# Pairing a helical minibinder with a DUF11 domain

How can a helix grip a surface that mixes greasy side chains, charges and exposed backbone? Nonpolar groups favor burial, while polar groups need new partners when they lose their water. A 75-residue minibinder faced this problem on a bacterial DUF11 domain-containing protein.

Target sequence: MKKIMMLMLVFLATLLTYGQQPLELKIMAGADRPNTEPEQFYVLRITNIGSNNASFKISAKDKNCDGLSPEVQVPLAKRLLKKDKVSELNNTVLGSGDILNFYLKLSRNNNSLNNKWNCTEVKAVANNGTVLSNTILIKSLIPDPSKFN

Starting binder: MKKYDDKFVKEMFKEIFKMLEKLMRKANVQQDKKLDKRVEKLFQQLQELLNSPTDNYDELIKLYIKAEKLLQKYE

Computed backbone of the complex, before any changes:
């Protein structure tokens, strides 16, 4: 009984450590522009909360919006940009405790689409595909811009 | 049987849409899945009213009040 309890406590402690990723990803601000605009910028922040340097890239991909059928969903074009909103953000190394702010630009692929949803999943990944951060979800309604002018 | 003119209806649609946009941005920043689903439902109700005959003024006002109350809760 006591040996089994000790093993369970060690197992529980390891479970707690498995839940911590070295990089923390947050949305700092959504776009201030109306959703009728063709482009939206999200301000994202990634923090190295681990003890070692981390090398990563940002993965932003379309994801199914839970509970919505495929016909009411559309993809968006995605660009990851540095603070200047122009230069592309590529593989980056972030030291322990360091912070990087950057932009995710979401753009319409087809201006004639209306009343459709997009869900975009964002996470940091290593070159080998290992996920290094929590995952965030950005959900957007893409309205018919002509109905609001 | 119209109680309100069409300009009033158009402006109310715009105001509701603005409130729901703000709420969706808050849901994204906070990663709040409950708020996400509430806002999704309100957008769907707004879309249904946009696609319906224009005689649904009372339903539009109800939607405005729902969006406003929700926004006040999260402002």
């Amino acid at each position: 009984m006591k040996k089994i309890m000790m093993l369970m406590l060690v197992f529980l402690a390891t479970l707690l450590t498995y839940g911590q990723q070295p990089l923390e990803l947050k949305i700092m601000a959504g776009a201030d522009r109306p959703n009728t605009e063709p482009e939206q910028f999200y301000v994202l922040r990634i923090t190295n909360i681990g003890s070692n340097n981390a090398s990563f890239k940002i993965s932003a991909k379309d994801k199914n919006c839970d509970g919505l059928s495929p016909e009411v969903q559309v993809p968006l074009a995605k660009r990851l940009l540095k603070k200047d909103k122009v230069s592309e953000l590529n593989n980056t190394v972030l030291g322990s405790g360091d912070i990087l702010n950057f932009y995710l630009k979401l753009s319409r692929n087809n201006n004639s689409l209306n009343n459709k949803w997009n869900c975009t999943e964002v996470k940091a990944v290593a070159n080998n595909g290992t996920v290094l951060s929590n995952t965030i979800l950005i959900k957007s309604l893409i309205p018919d811009p002509s109905k609001f002018n | 049987m119209k109680k309100y003119d069409d300009k009033f209806v158009k402006e109310m649609f715009k105001e509701i849409f603005k409130m729901l946009e703000k709420l969706m941005r808050k849901a994204n920043v906070q990663q709040d899945k409950k708020l996400d689903k509430r806002v999704e439902k309100l957008f769907q109700q707004l879309q249904e009213l946009l696609n319906s005959p224009t005689d649904n003024y009372d339903e539009l006002i109800k939607l405005y009040i729902k969006a406003e109350k929700l926004l006040q809760k999260y402002e």

The binder's first helix ran from target F148 past the loop around target A31, and its second helix covered target W117, K139 and L141. All structures and binding effects here were computed, not measured. Each variant was compared with the working design, the best binder up to that point.

## Along the two contact helices

The variant R25->D/Q31->H/F43->Y ranked lower than the start. Binder R25 had hydrogen-bonded to the backbone of target A31 and R33, whereas aspartate bonded only to A31. Binder H31 stayed against target I136 but lost glutamine's bond to the L137 backbone, and Y43 kept its predecessor's partners. The missing bonds may explain the drop, though no swap was isolated.

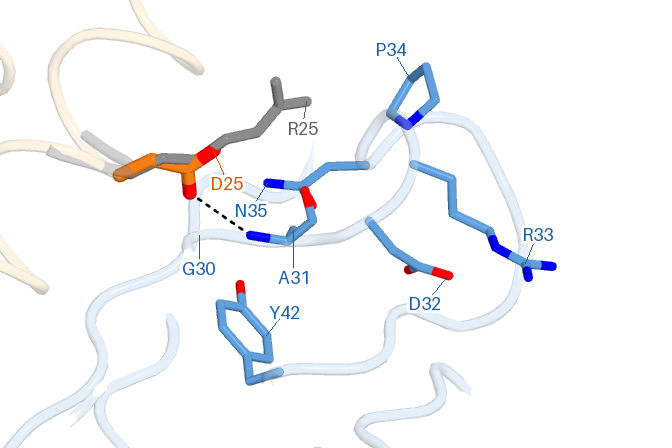
R25->D beside target A31 and R33, with the old side chain in gray, the new one in orange and target residues in blue. Dashes in these pictures mark polar contacts in a single prediction; the text follows the consensus of the predictions, so the two can differ.

K14->E/M24->Q/R25->V was predicted to be tolerated but brought no gain. The swaps removed hydrogen bonds to the backbone of target F148, A31 and R33, along with binder M24's contact with target W117. A new bond from binder N28 to target Y42 may have helped compensate.

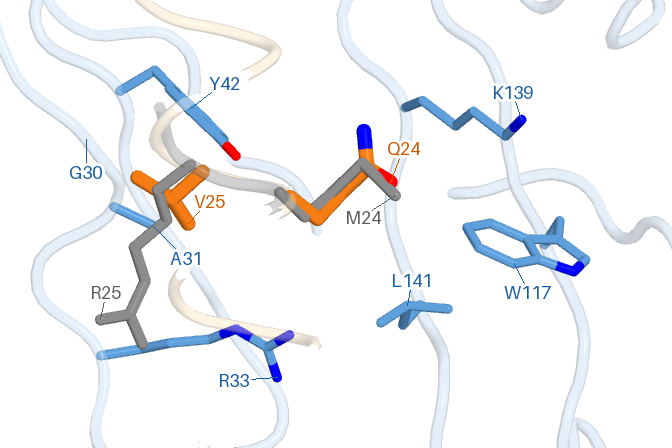
R25->V and M24->Q, shown with target G30, A31, W117 and K139.

With K14->L/E40->K/Q47->M, the design was far less likely to bind, by the model. No reliable arrangement of the complex emerged, so the new contacts were unknown. Binder E40 had formed a salt bridge with target K139, making repulsion between lysines one plausible cause.

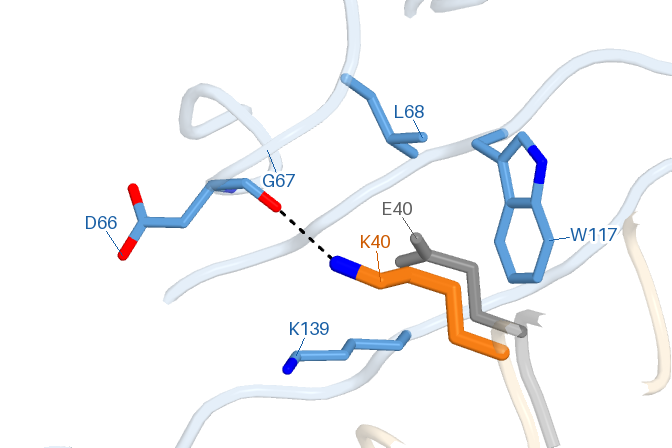
E40->K, shown with target L68, W117 and K139.

R25->K/V29->T/Q47->E ranked far lower. Binder K25 kept the bond to the backbone of target R33 but not to A31. T29 lost valine's fit against target A29 and only grazed I27 and G30, while binder E47 still lay against target N115. These modest changes did not readily explain so large a fall.

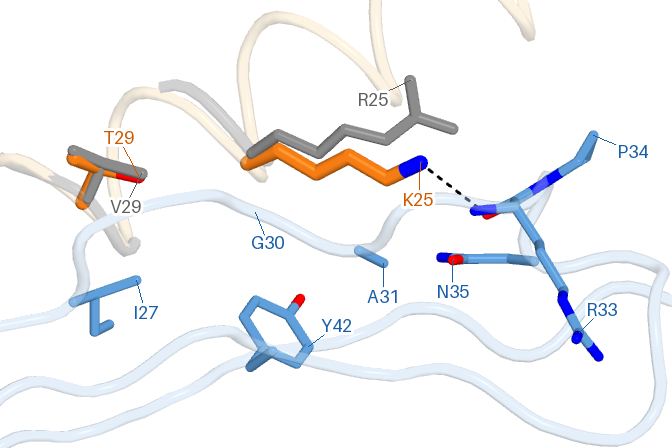
R25->K and V29->T near target I27, G30, A31 and R33.

K2->P/K10->Q/F43->L left the ranking about where it was. Binder position 2 had no lasting target contact either way, and Q10 lost lysine's bond to the target N149 backbone. Leucine at 43 covered target W117 and L141 as phenylalanine had, suggesting that a ring was unnecessary there.

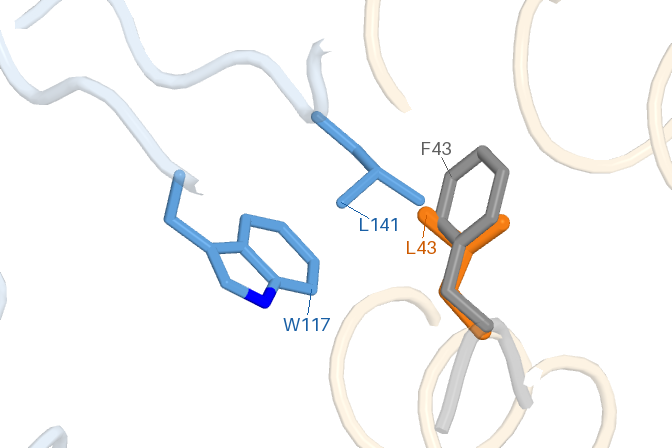
F43->L beside target W117 and L141.

## The target's strands and their neighbors

V29->Q left the modelled interaction essentially unchanged. Valine's packing against target A29 gave way to a hydrogen bond with the backbone of target M28, apparently an even trade.

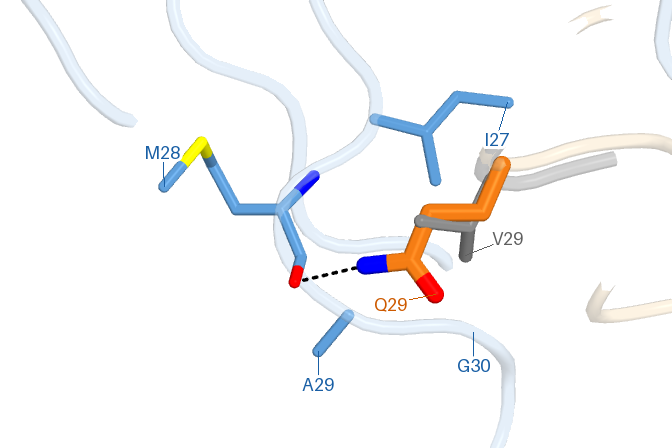
V29->Q alongside target M28 and A29.

Q31->I/F43->Q/Q44->L was predicted to be severely damaging. The binder adopted a different pose, in which none of the new side chains held a consistent target contact. Isoleucine's side chain could not replace the hydrogen bond from binder Q31 to target L137, and glutamine at 43 offered a polar group to the greasy target W117 and L141. Either mismatch could have contributed.

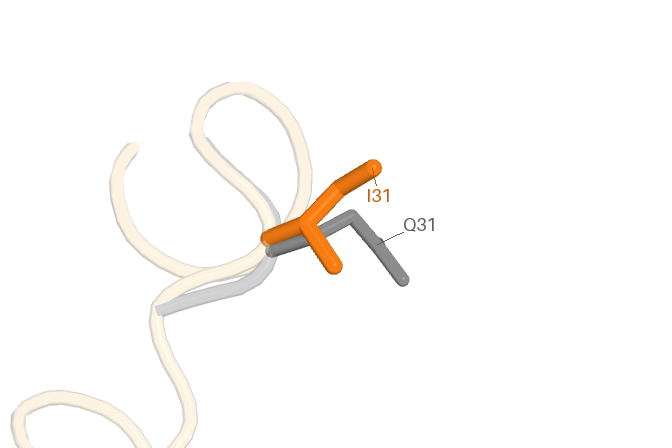
Q31->I with the old binder overlaid on the new pose and no target residue near enough to draw.

E40->M made the modelled interaction weaker. Methionine still rested on target L68, W117 and K139, but could not form glutamate's salt bridge. Nearby, binder K37 lost its bond to the target D66 backbone and moved away from the like charge of target K139. Keeping the packing partners was evidently not enough, though the cost could not be pinned on one contact.

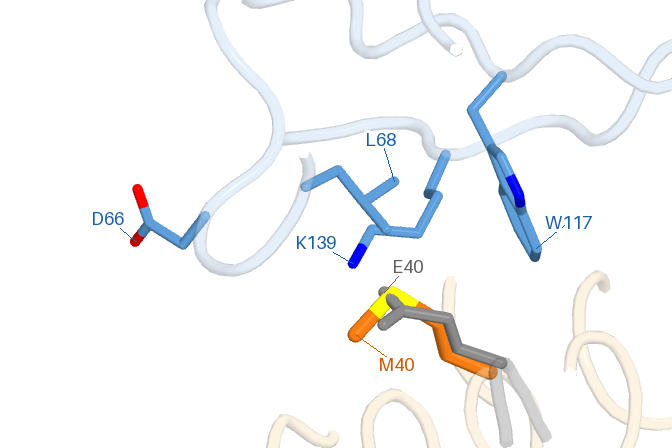
E40->M among target D66, L68, W117 and K139.

## The target loop from G30 to N35

E21->I was expected to hurt binding. Isoleucine still touched target N35 but could not hydrogen-bond to its backbone as glutamate had. Binder F17 also lost contact with target N35, as did binder M24 and E40 their packing with target K139. A polar side chain seemed the better match for this loop, and the starting sequence remained the working design.

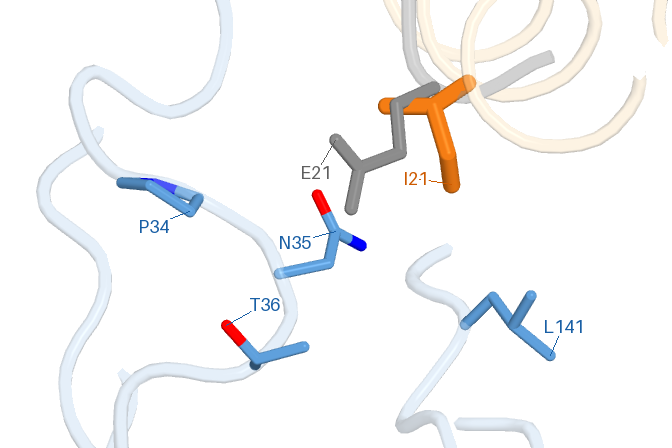
E21->I next to target P34, N35 and T36.

R25->N was expected to help binding, and it became the working design. Asparagine gave up the bond to target R33, kept the one to the A31 backbone and settled against G30. Farther away, binder L46 and L50 gained contact with target F148, while binder F17 left target N35.

A compact, neutral side chain may have let the helices seat better. Aspartate had made the same local contacts in a lower-ranked variant, but it carried a charge and came with other swaps.

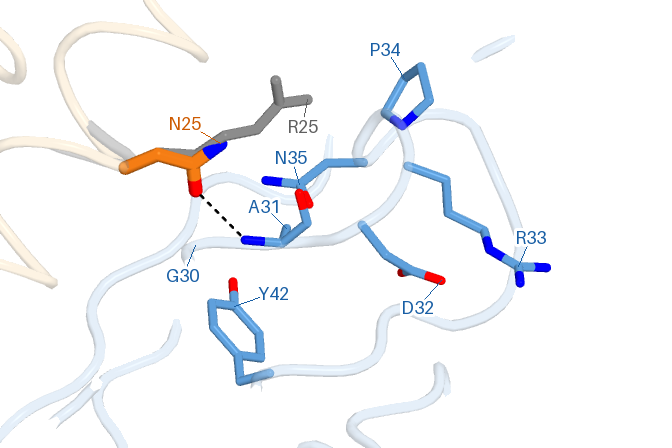
R25->N beside target G30, A31 and R33.

## The F148 patch and the binder's third helix

F17->W/Q47->S/L50->A ranked about level with the new working design. Tryptophan kept contact with target P143 and F148 and traded T36 for L141, while serine only brushed target N115. Binder positions 46 and 50 no longer reached target F148. The larger ring may have offset that lost packing, but the swaps were not kept.

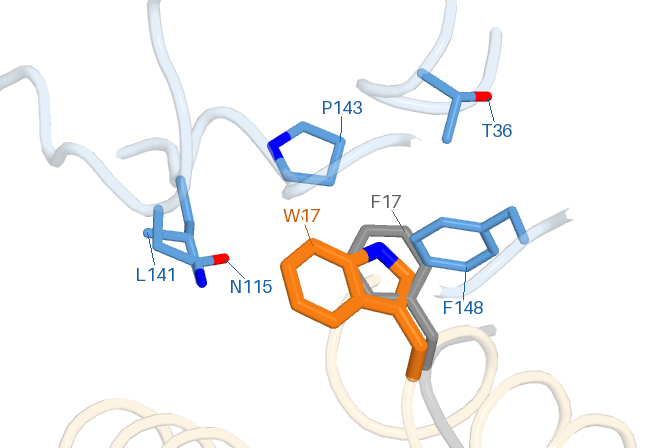
F17->W with target L141, P143 and F148.

K62->A was predicted to be neutral. This position on the binder's third helix had no persistent target contact with either side chain. Binder L46 slipped off target F148 at no evident cost.

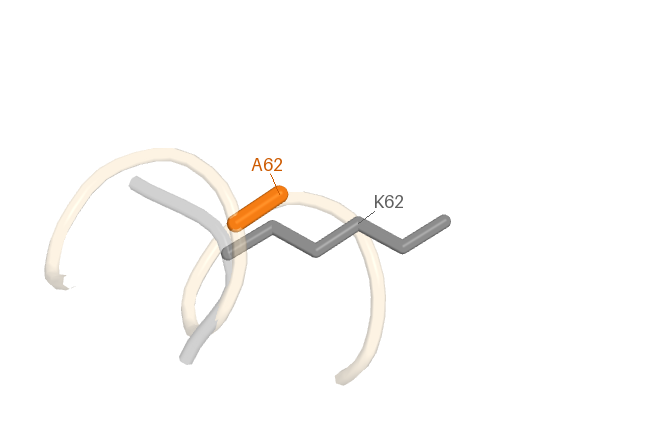
K62->A, with no target residue close enough to be shown.

## The surface around target W117

F43->M was predicted to be tolerated, with no advantage. Like leucine earlier, methionine preserved the contacts with target W117 and L141. This patch appeared to accept several shapes of sizeable nonpolar side chain.

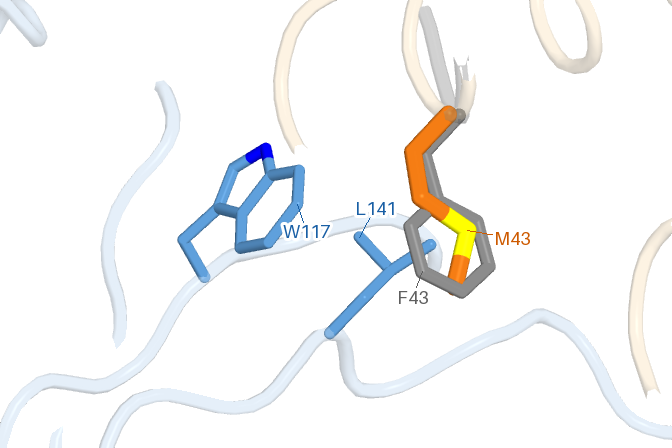
F43->M beside target W117 and L141.

E40->P ranked about the same and was not carried forward. Proline kept contact with target W117 but lost L68 and the K139 salt bridge, and binder K37 again let go of target D66. Unlike the methionine variant, this one gained a backbone hydrogen bond between binder D36 and target K139, which may have compensated. The salt bridge was thus dispensable in this model, although proline was tested with binder N25 present and methionine was not.

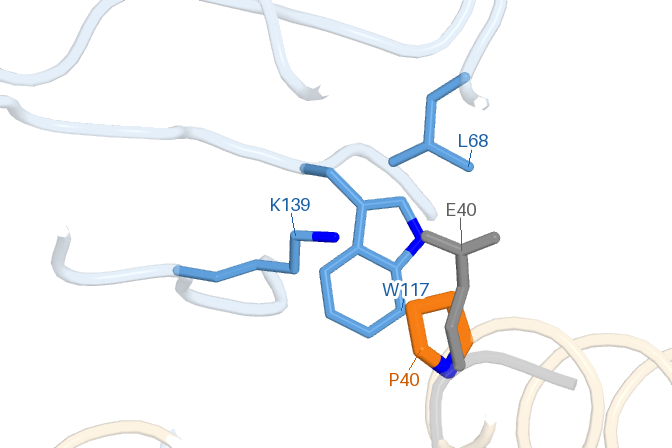
E40->P with target L68, W117 and K139.

## From target K139 to the K147 edge

N28->W/L50->Q/N51->E made the modelled interaction far weaker. The pose changed, leaving all three new residues without stable target contacts. Binder N28 had nestled against target I138 and bonded to the K139 backbone, a snug role for which tryptophan was probably too bulky. However, binder L50's packing against target K147 and F148 also vanished, as did binder N51's bond to target K147, so the blame could not be assigned.

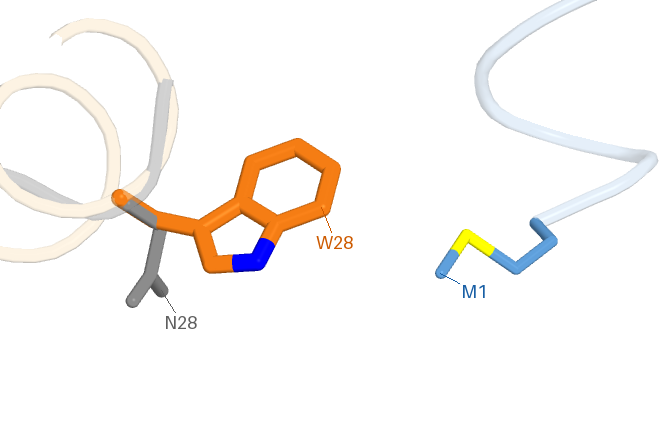
N28->W with the old binder overlaid on the new pose and target M1 drawn.

F43->L/Q44->I/Q47->V made the modelled interaction stronger, and all three swaps were kept. Binder L43 still covered target W117 and L141, and I44 lightly touched target L68 and W117. Binder V47 sat against target N115, which glutamine had only skimmed. Elsewhere, binder E21 gained a hydrogen bond to target N35, while binder N51 lost its bond to target K147.

F43->L had already appeared in a neutral variant, so the benefit may have come from its neighbors or from the more continuous nonpolar face they formed together.

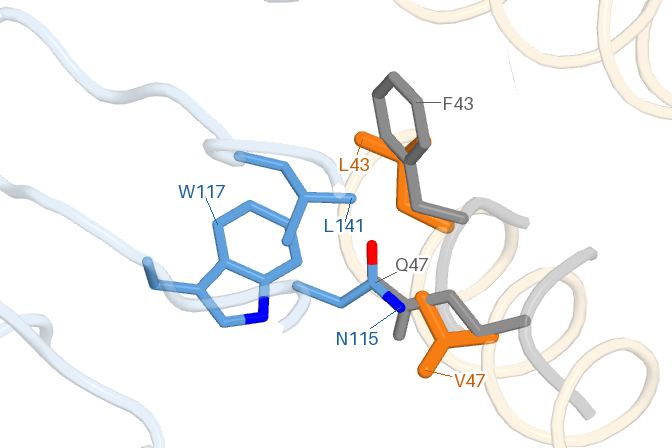
F43->L and Q47->V with target N115, W117 and L141.

## The whole interface

The best design carried R25->N/F43->L/Q44->I/Q47->V. It ranked far higher than the start, and its interface was predicted with confidence.

Final binder: MKKYDDKFVKEMFKEIFKMLEKLMNKANVQQDKKLDKRVEKLLIQLVELLNSPTDNYDELIKLYIKAEKLLQKYE

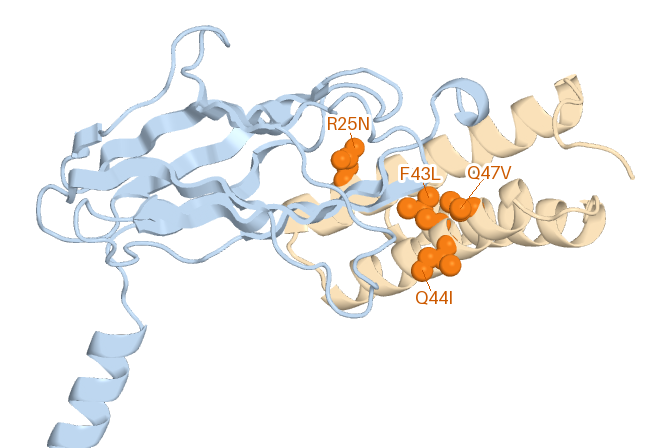
The final complex, with the target in pale blue, the binder in pale orange and side chains that differ from the start as orange spheres.

The predictions favored nonpolar cover over two target patches. Binder F13, F17, L46 and L50 gathered around target F148. Target W117 and L141 accepted leucine, phenylalanine or methionine at binder position 43, with the best result from L43 alongside I44 and V47.

Along the target's exposed backbone, the models favored hydrogen-bonding side chains: binder E21 for target N35, a compact N25 for target A31, N28 for target K139 and Q31 for target L137. Single swaps supported the choices at 21 and 25, while the evidence at 28 and 31 came from combinations. Binder D36 and E40 paired with the charge of target K139, though proline was tolerated at 40.

The predictions argued against isoleucine at binder position 21 and methionine at 40. With less certainty about the individual swaps, they also warned against a positive charge at 40, a bulky ring at 28, a nonpolar residue at 31 and a polar amide at 43.